An aspartate stood out on a loop of the target, a stress-response A/B barrel domain-containing protein, beside a surface rich in alanine and glycine. Facing it was a 76-residue minibinder, whose variants were each compared with the best design so far, the baseline. Every statement about binding rests on a predicted interface, so structures and outcomes alike were computed, not measured.

Target sequence: MIKHLVFLRYASDTGQDVKDAIIRDLGALQGEIDGILAFGHGPNLSPEVPVVHGFLDMFWFDFKEISARDAYLENETHKAIGSRINAAAEGGIAGVFVCDIQV

Starting binder: NNPNLTGLERRRLETAVDVYEEAIGSFTDAITELSRELAASSSREKRAALIKEIARIKRNRTTATADLGETLQALS

Folding the sequences together gives this model.
């Protein structure tokens, strides 16, 4: 199983409606892409603010296997959501931190 | 084609090119959409906000373009 973890540092001018729409559209990918086992999201609740680095939002997908993760990365609906994330992030892609692990 | 690159180093640089190109495309699309919204808006407050957002995204595109250039240089 692959955990795909994404941490987001949104720009100060990114409204909550934009953030909510991104999460809603990501969640809808569960009906479009085979091999997604789970999706979750939430605020970063860590009190260790200096090591949070402003990454206050996160989401994750659990994929059955690497091929499902690769299909997600190539999916056009996902790419369109990724473009909206890039545009909304503080510092552009510097505000997007991605970590994939096998469990 | 840099002959000093290992196969792993080459693959890492090629993946980085893809990431930067996708990001630059994202910024260009966002600038286009926001510029249309700016041209259609008569609200002083809305126009000021759009100008600031466009400027931020243009700066981010400039950074990604510079990073792409460095990556392409390392591959050459």
């Amino acid at each position: 199983m692959i955990k795909h973890l994404v941490f987001l540092r949104y720009a100060s001018d990114t409204g909550q409606d934009v953030k909510d729409a991104i999460i809603r559209d990501l969640g809808a990918l569960q009906g479009e892409i085979d091999g997604i086992l789970a999706f979750g999201h939430g605020p970063n609740l860590s009190p260790e603010v200096p090591v949070v680095h402003g990454f206050l939002d996160m989401f994750w997908f659990d994929f059955k296997e690497i091929s499902a993760r690769d299909a997600y990365l190539e999916n056009e609906t996902h790419k369109a959501i990724g473009s909206r994330i890039n545009a909304a992030a503080e510092g552009g892609i510097a505000g997007v931190f991605v970590c994939d692990i096998q469990v | 084609n840099n002959p000093n690159l290992t196969g792993l180093e080459r693959r890492r640089l090629e993946t980085a090119v893809d990431v930067y190109e996708e990001a630059i495309g994202s910024f260009t699309d966002a600038i286009t959409e926001l510029s249309r919204e700016l041209a259609a808006s008569s609200s002083r407050e809305k126009r000021a906000a759009l100008i600031k957002e466009i400027a931020r995204i243009k700066r981010n595109r400039t950074t990604a373009t510079a990073d792409l250039g460095e990556t392409l240089q390392a591959l050459s």

On the binder's first helix, Y20 lay against target I93, S26 hydrogen-bonded to target S83 and N86, and F27 covered target N86 and G92. On its second helix, E53 and R56 faced the aspartate, target D13, while N60 rested on target G91 and G92. All substitution positions below belong to the binder.

Trial 1 substituted I to V at position 57, where the second-helix isoleucine grazed target A87. Modelled with the target, the variant was seemingly a weaker binder. It had no reliable pose, and so faint an original contact offered little explanation, though valine may have been too short.

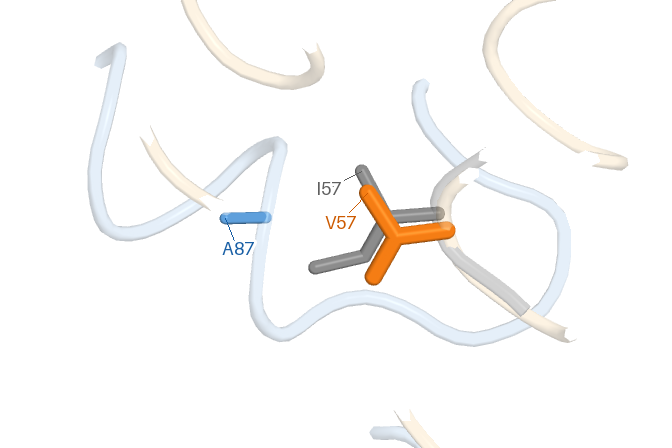
I to V at position 57 near target A87, with the old side chain gray, the new one orange and target residues blue. Each close-up shows one of several predicted models, with close polar atoms joined by dashes; a bond that most other predictions lack is treated as absent in the text.

Trial 2 substituted E to Q at position 53, whose negative charge sat close to that of target D13. With glutamine, the binder was expected to bind more tightly, and it became the baseline. Q53 settled against the aspartate, probably because a neutral amide of similar size removed the repulsion.

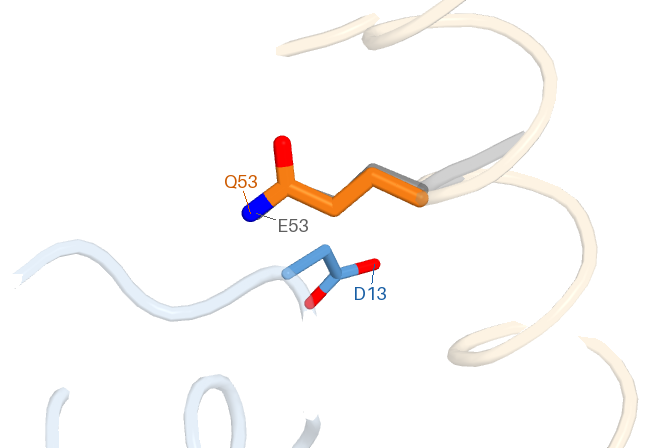
E to Q at position 53, beside target D13.

Trial 3 combined E to R at position 22, I to T at position 57 and N to Q at position 60. E22, on the first helix, had brushed target K79, I57 had grazed target A87, and N60 had covered target G91 and G92. The computed call was strongly unfavorable. No convincing complex emerged, and the blame could not be assigned to any one substitution.

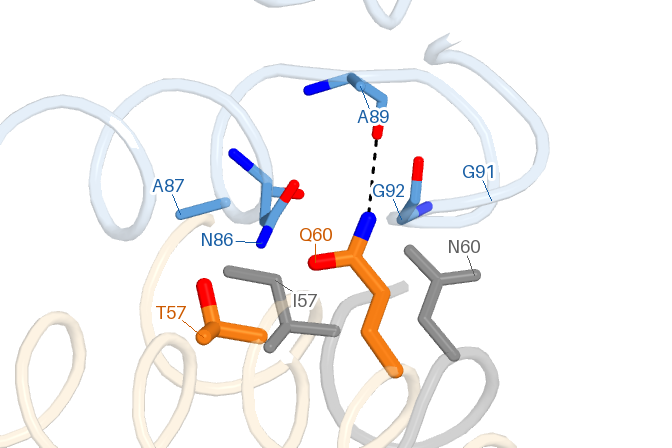
N to Q at position 60 and I to T at position 57, with target A87, G91 and G92.

Trial 4 substituted R to L at position 56. The arginine had touched target A11, formed a salt bridge with target D13 and hydrogen-bonded to the target backbone at A87 and A89. The predicted verdict was greatly reduced binding. The variant could not be placed reliably, presumably because leucine offers neither a charge nor side-chain hydrogen bonds.

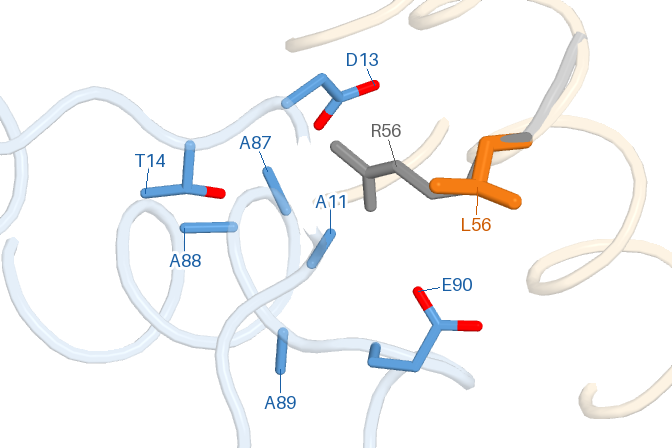
R to L at position 56, laid onto the baseline pose near target A11, D13, A87 and A89.

Trial 5 combined T to S at position 6, F to Y at position 27 and N to Q at position 60. T6, in a loop, had no lasting contact, F27 lay on target N86 and G92, and N60 on the target's glycine pair. The set was a large predicted loss, with no dependable pose. Sharing Q60 with trial 3 cast suspicion on that residue without isolating it.

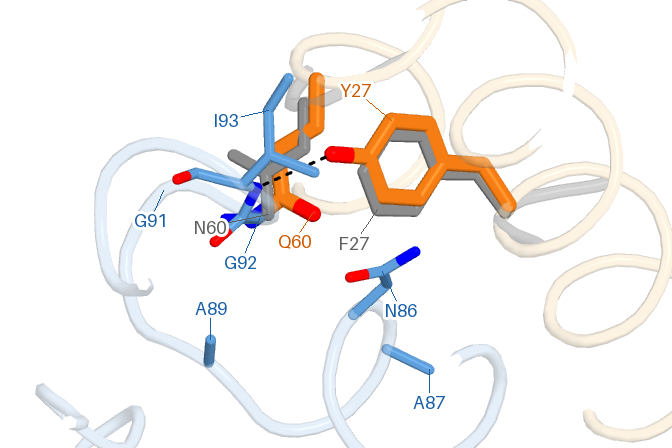
F to Y at position 27 and N to Q at position 60, with target N86, G91 and G92.

Trial 6 substituted S to G at position 26, which had hydrogen-bonded to target S83 and N86. The prediction flagged possibly unchanged affinity, and the baseline stayed. G26 only skimmed target S83, while binder E22 now leaned on target K79. That contact may have compensated, or the serine's bonds may have been worth little more than bonds to water.

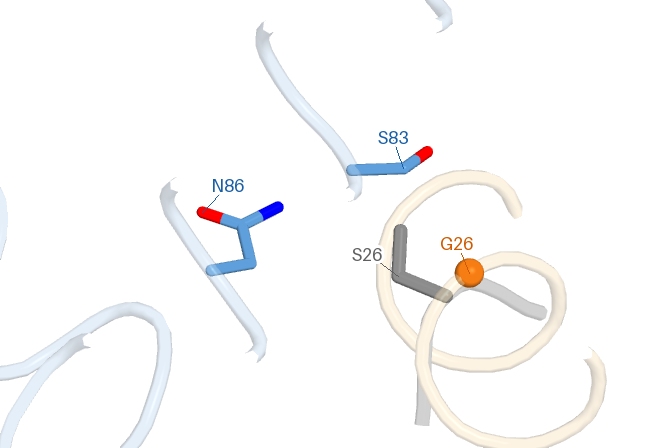
S to G at position 26, with target S83 and N86.

Trial 7 substituted Q to Y at position 53, which rested against target D13. The modelled variant appeared to be a far weaker binder. Its placement was uncertain, but a bulky aromatic ring plausibly fitted beside the charged loop less well than a slender, flexible chain.

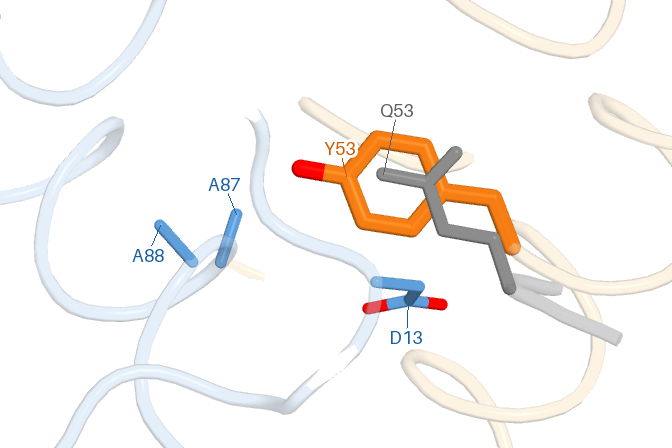
Q to Y at position 53, with target D13, A87 and A88.

Trial 8 substituted N to H at position 60, which lay over target G91 and G92. With histidine, the binder was expected to bind much less tightly. No trustworthy pose resulted. Glycines let a partner come very near the backbone, so the ring may have lacked room.

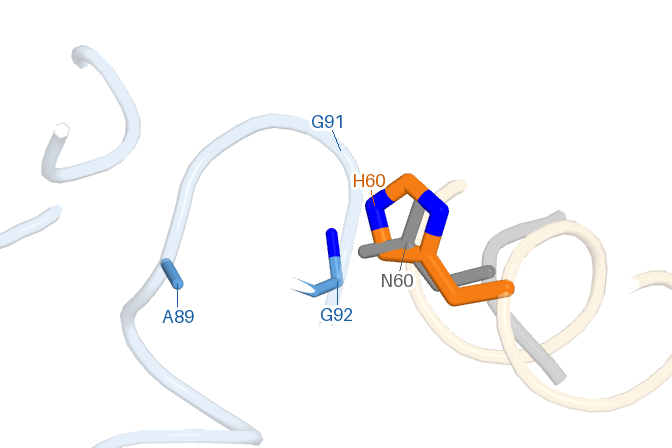
N to H at position 60, with target A89, G91 and G92.

Trial 9 substituted E to Q at position 22, which had brushed target K79. The computed call on binding was neutral, and the glutamate stayed. Q22 made only glancing contact with target K79 and S83, suggesting that the negative charge had contributed little despite the nearby lysine.

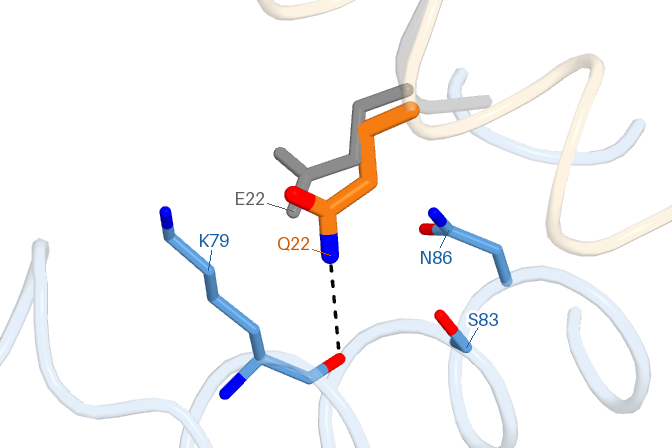
E to Q at position 22, with target K79, S83 and N86.

Trial 10 substituted N to T at position 60, again over target G91 and G92. The predicted verdict was sharply reduced binding. The complex was left unresolved. Threonine is small but branches near the backbone, so excess size could not explain every loss here; asparagine's particular shape and polarity probably mattered.

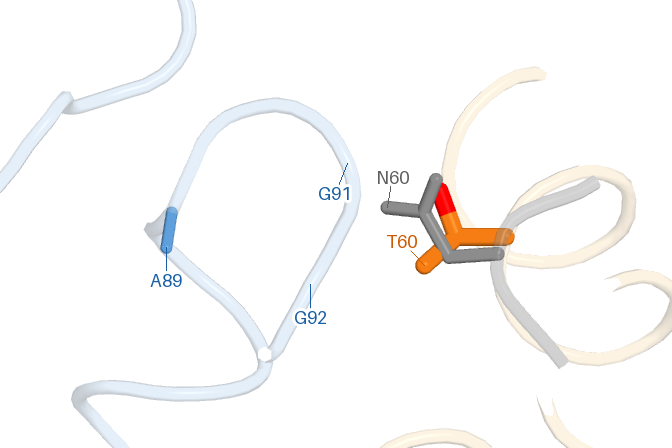
N to T at position 60, with target A89, G91 and G92.

Trial 11 substituted I to Q at position 57, where isoleucine scarcely reached target A87. This was a predicted gain for binding and became the baseline. Q57 pressed against that alanine and hydrogen-bonded to its backbone. A longer chain with a polar tip apparently supplied what neither isoleucine nor valine could.

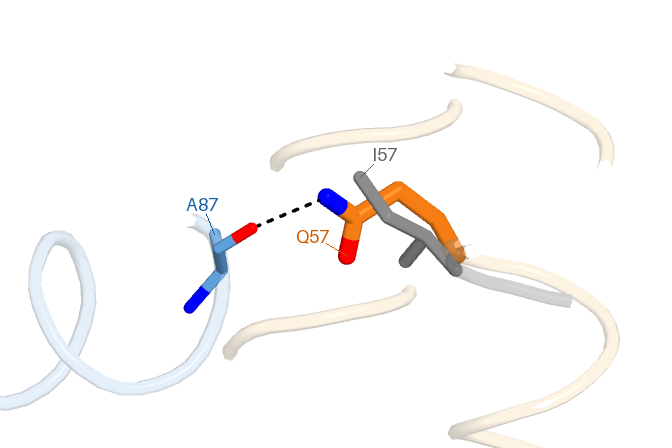
I to Q at position 57, beside target A87.

Trial 12 combined S to H at position 26, Q to V at position 57 and N to L at position 60. The old residues had engaged, respectively, target S83 and N86, target A87, and the target's glycine pair. The prediction flagged a possible large affinity loss, and gave no credible pose. Valine could not keep the glutamine's hydrogen bond, but any of the substitutions might have contributed.

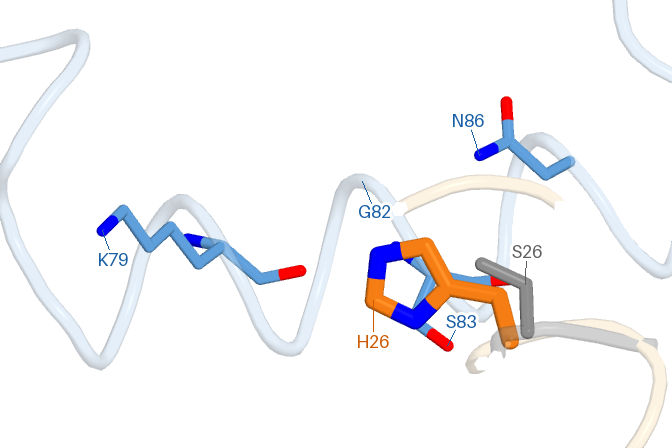
S to H at position 26, laid onto the baseline pose near target S83 and N86.

Trial 13 combined A to L at position 23, S to T at position 26 and R to F at position 56. A23, on the first helix, had skimmed target N86 and I93, S26 had bonded to target S83 and N86, and R56 had held target D13 and nearby backbone. In the model, this was seemingly a far weaker binder, without a settled pose. Losing the arginine was a plausible cause given trial 4, though it was not isolated here.

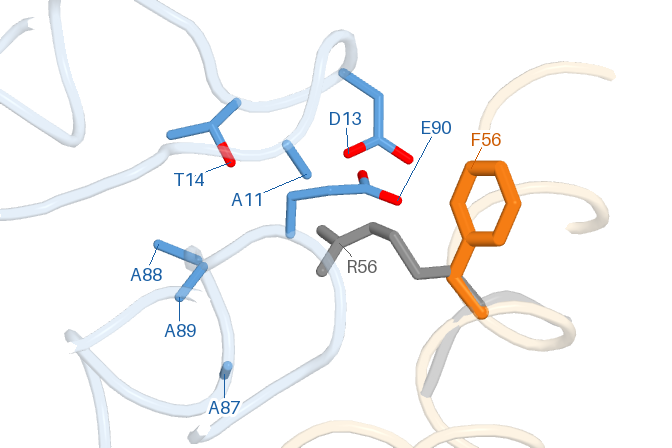
R to F at position 56, laid onto the baseline pose near target A11, D13, A87 and A89.

Trial 14 combined G to P at position 7, E to N at position 22 and S to G at position 26. G7, early in the first helix, had no persistent contact, E22 brushed target K79 and N86, and S26 bonded to target S83 and N86. The variant was expected to bind about as tightly and was not adopted. N22 hydrogen-bonded to target S83 and the backbone of target K79. This perhaps offset the lost serine bonds and a new like-charge approach between binder D18 and target E74.

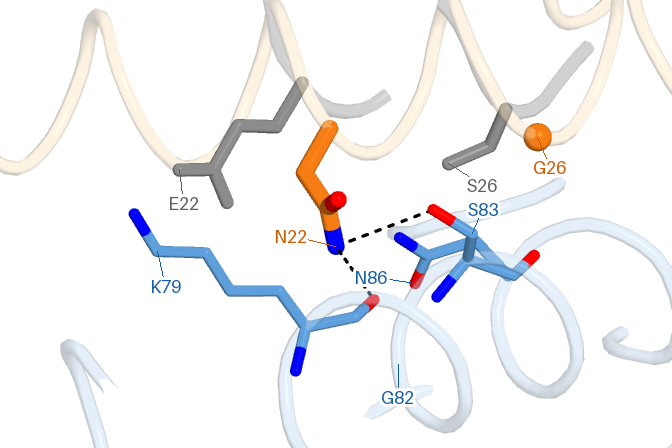
E to N at position 22 and S to G at position 26, with target K79, S83 and N86.

Trial 15 substituted R to K at position 56, which contacted target A11, D13, A87 and A89. The computed call was heavily unfavorable. K56 kept the salt bridge but lost the packing and backbone hydrogen bonds. Charge alone thus seemed insufficient: arginine's broad guanidinium group can serve several partners at once.

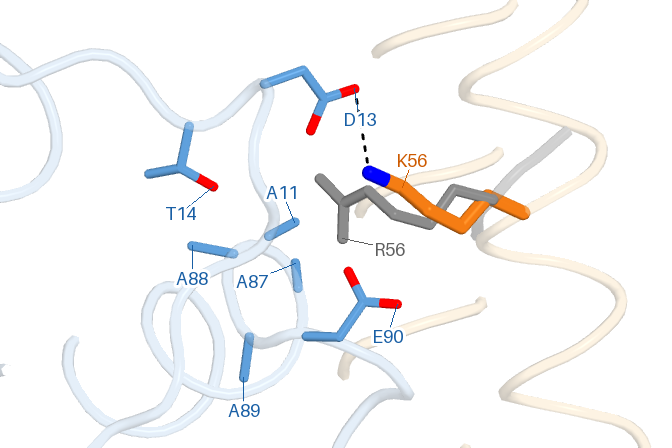
R to K at position 56, with target A11, D13, A87 and A89.

Trial 16 combined E to N at position 22, S to G at position 26 and F to P at position 27. Between them, the old residues had touched target K79, S83, N86 and G92. The predicted verdict was much reduced binding. N22 again made hydrogen bonds, but P27 merely grazed target A87. Since trial 14 tolerated the other two substitutions, proline was the likely cause, removing the aromatic packing and perhaps distorting the helix.

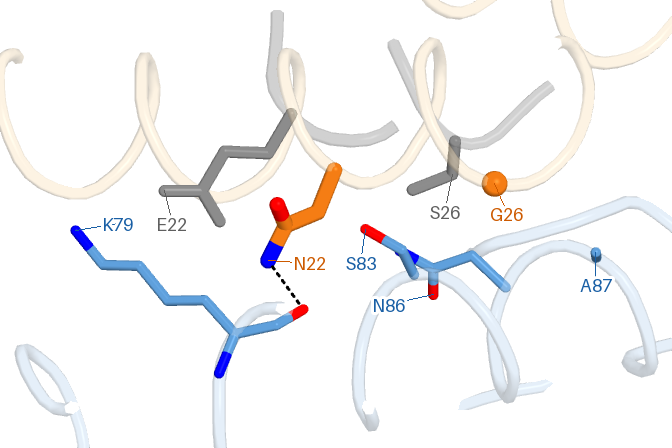
S to G at position 26 and E to N at position 22, with target K79, S83, N86 and A87.

Trial 17 combined E to W at position 22, K to S at position 52 and Q to K at position 53. E22 had lightly met target K79 and N86, K52 on the second helix had no stable contact, and Q53 lay against target D13. The set was a predicted gain and became the baseline. W22 covered target G82 and N86 and hydrogen-bonded to target S83 and the backbone of target K79, while binder F27 gained contact with target A87. K53 rested on target D13 without a salt bridge. Broader packing and complementary charge may both have helped.

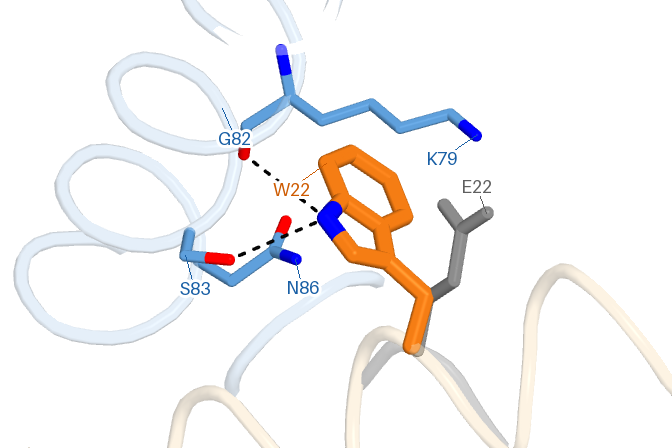
E to W at position 22, with target K79, G82, S83 and N86.

Trial 18 substituted A to Y at position 23, which just reached target N86 and I93. The prediction flagged a possible affinity loss. Y23 hydrogen-bonded to target N86 and lay across target N86, G92 and I93, but binder F27 lost its contact with that asparagine. The new ring apparently crowded a useful neighbor.

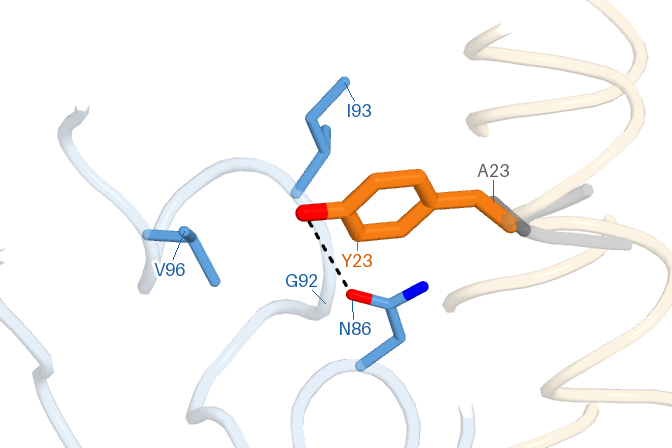
A to Y at position 23, with target N86, G92, I93 and V96.

Trial 19 combined V to D at position 19, K to D at position 53 and R to E at position 56. V19, on the first helix, had grazed target I93, while K53 and R56 both met target D13. The modelled variant seemed a far weaker binder and had no reliable placement. Acids facing the aspartate probably replaced attraction with repulsion, though the effects were not separated.

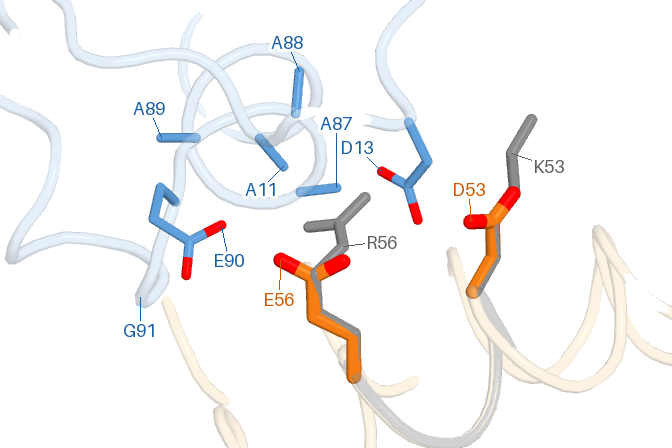
R to E at position 56 and K to D at position 53, laid onto the baseline pose near target A11, D13 and A87.

The best design came from trial 17 and was predicted to bind far better than the start, with a confidently modelled interface. It differed from the start by W22, S52, K53 and Q57.

Final binder: NNPNLTGLERRRLETAVDVYEWAIGSFTDAITELSRELAASSSREKRAALISKIARQKRNRTTATADLGETLQALS

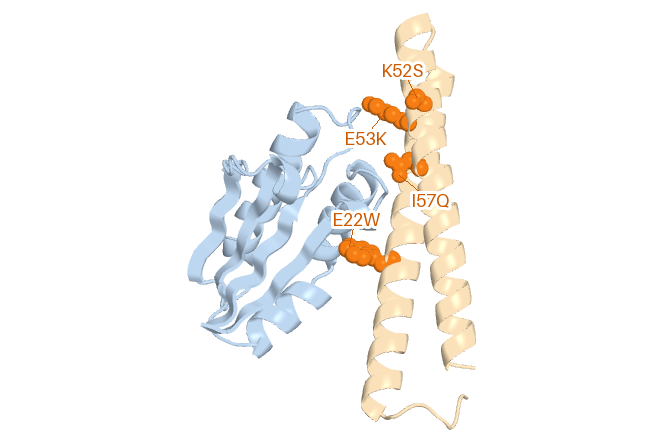
The final complex, with the target pale blue, the binder pale orange and side chains that differ from the start as orange spheres.

The predictions favored a binder anchored by arginine at position 56, joining target D13 to the backbone around target A87, and by asparagine at position 60, over the target's glycine pair. Nearby, they preferred glutamine at position 57 for its backbone hydrogen bond, and glutamine or lysine at position 53. On the first helix, they favored aromatic packing: phenylalanine at position 27, tryptophan at position 22 (tested only in combination) and the never-varied Y20 against target I93. Position 23 was better kept small, and position 26 accepted serine or glycine. They argued against acids or bulky rings facing target D13, proline at position 27, and replacing binder N60 or R56, even with a close chemical relative.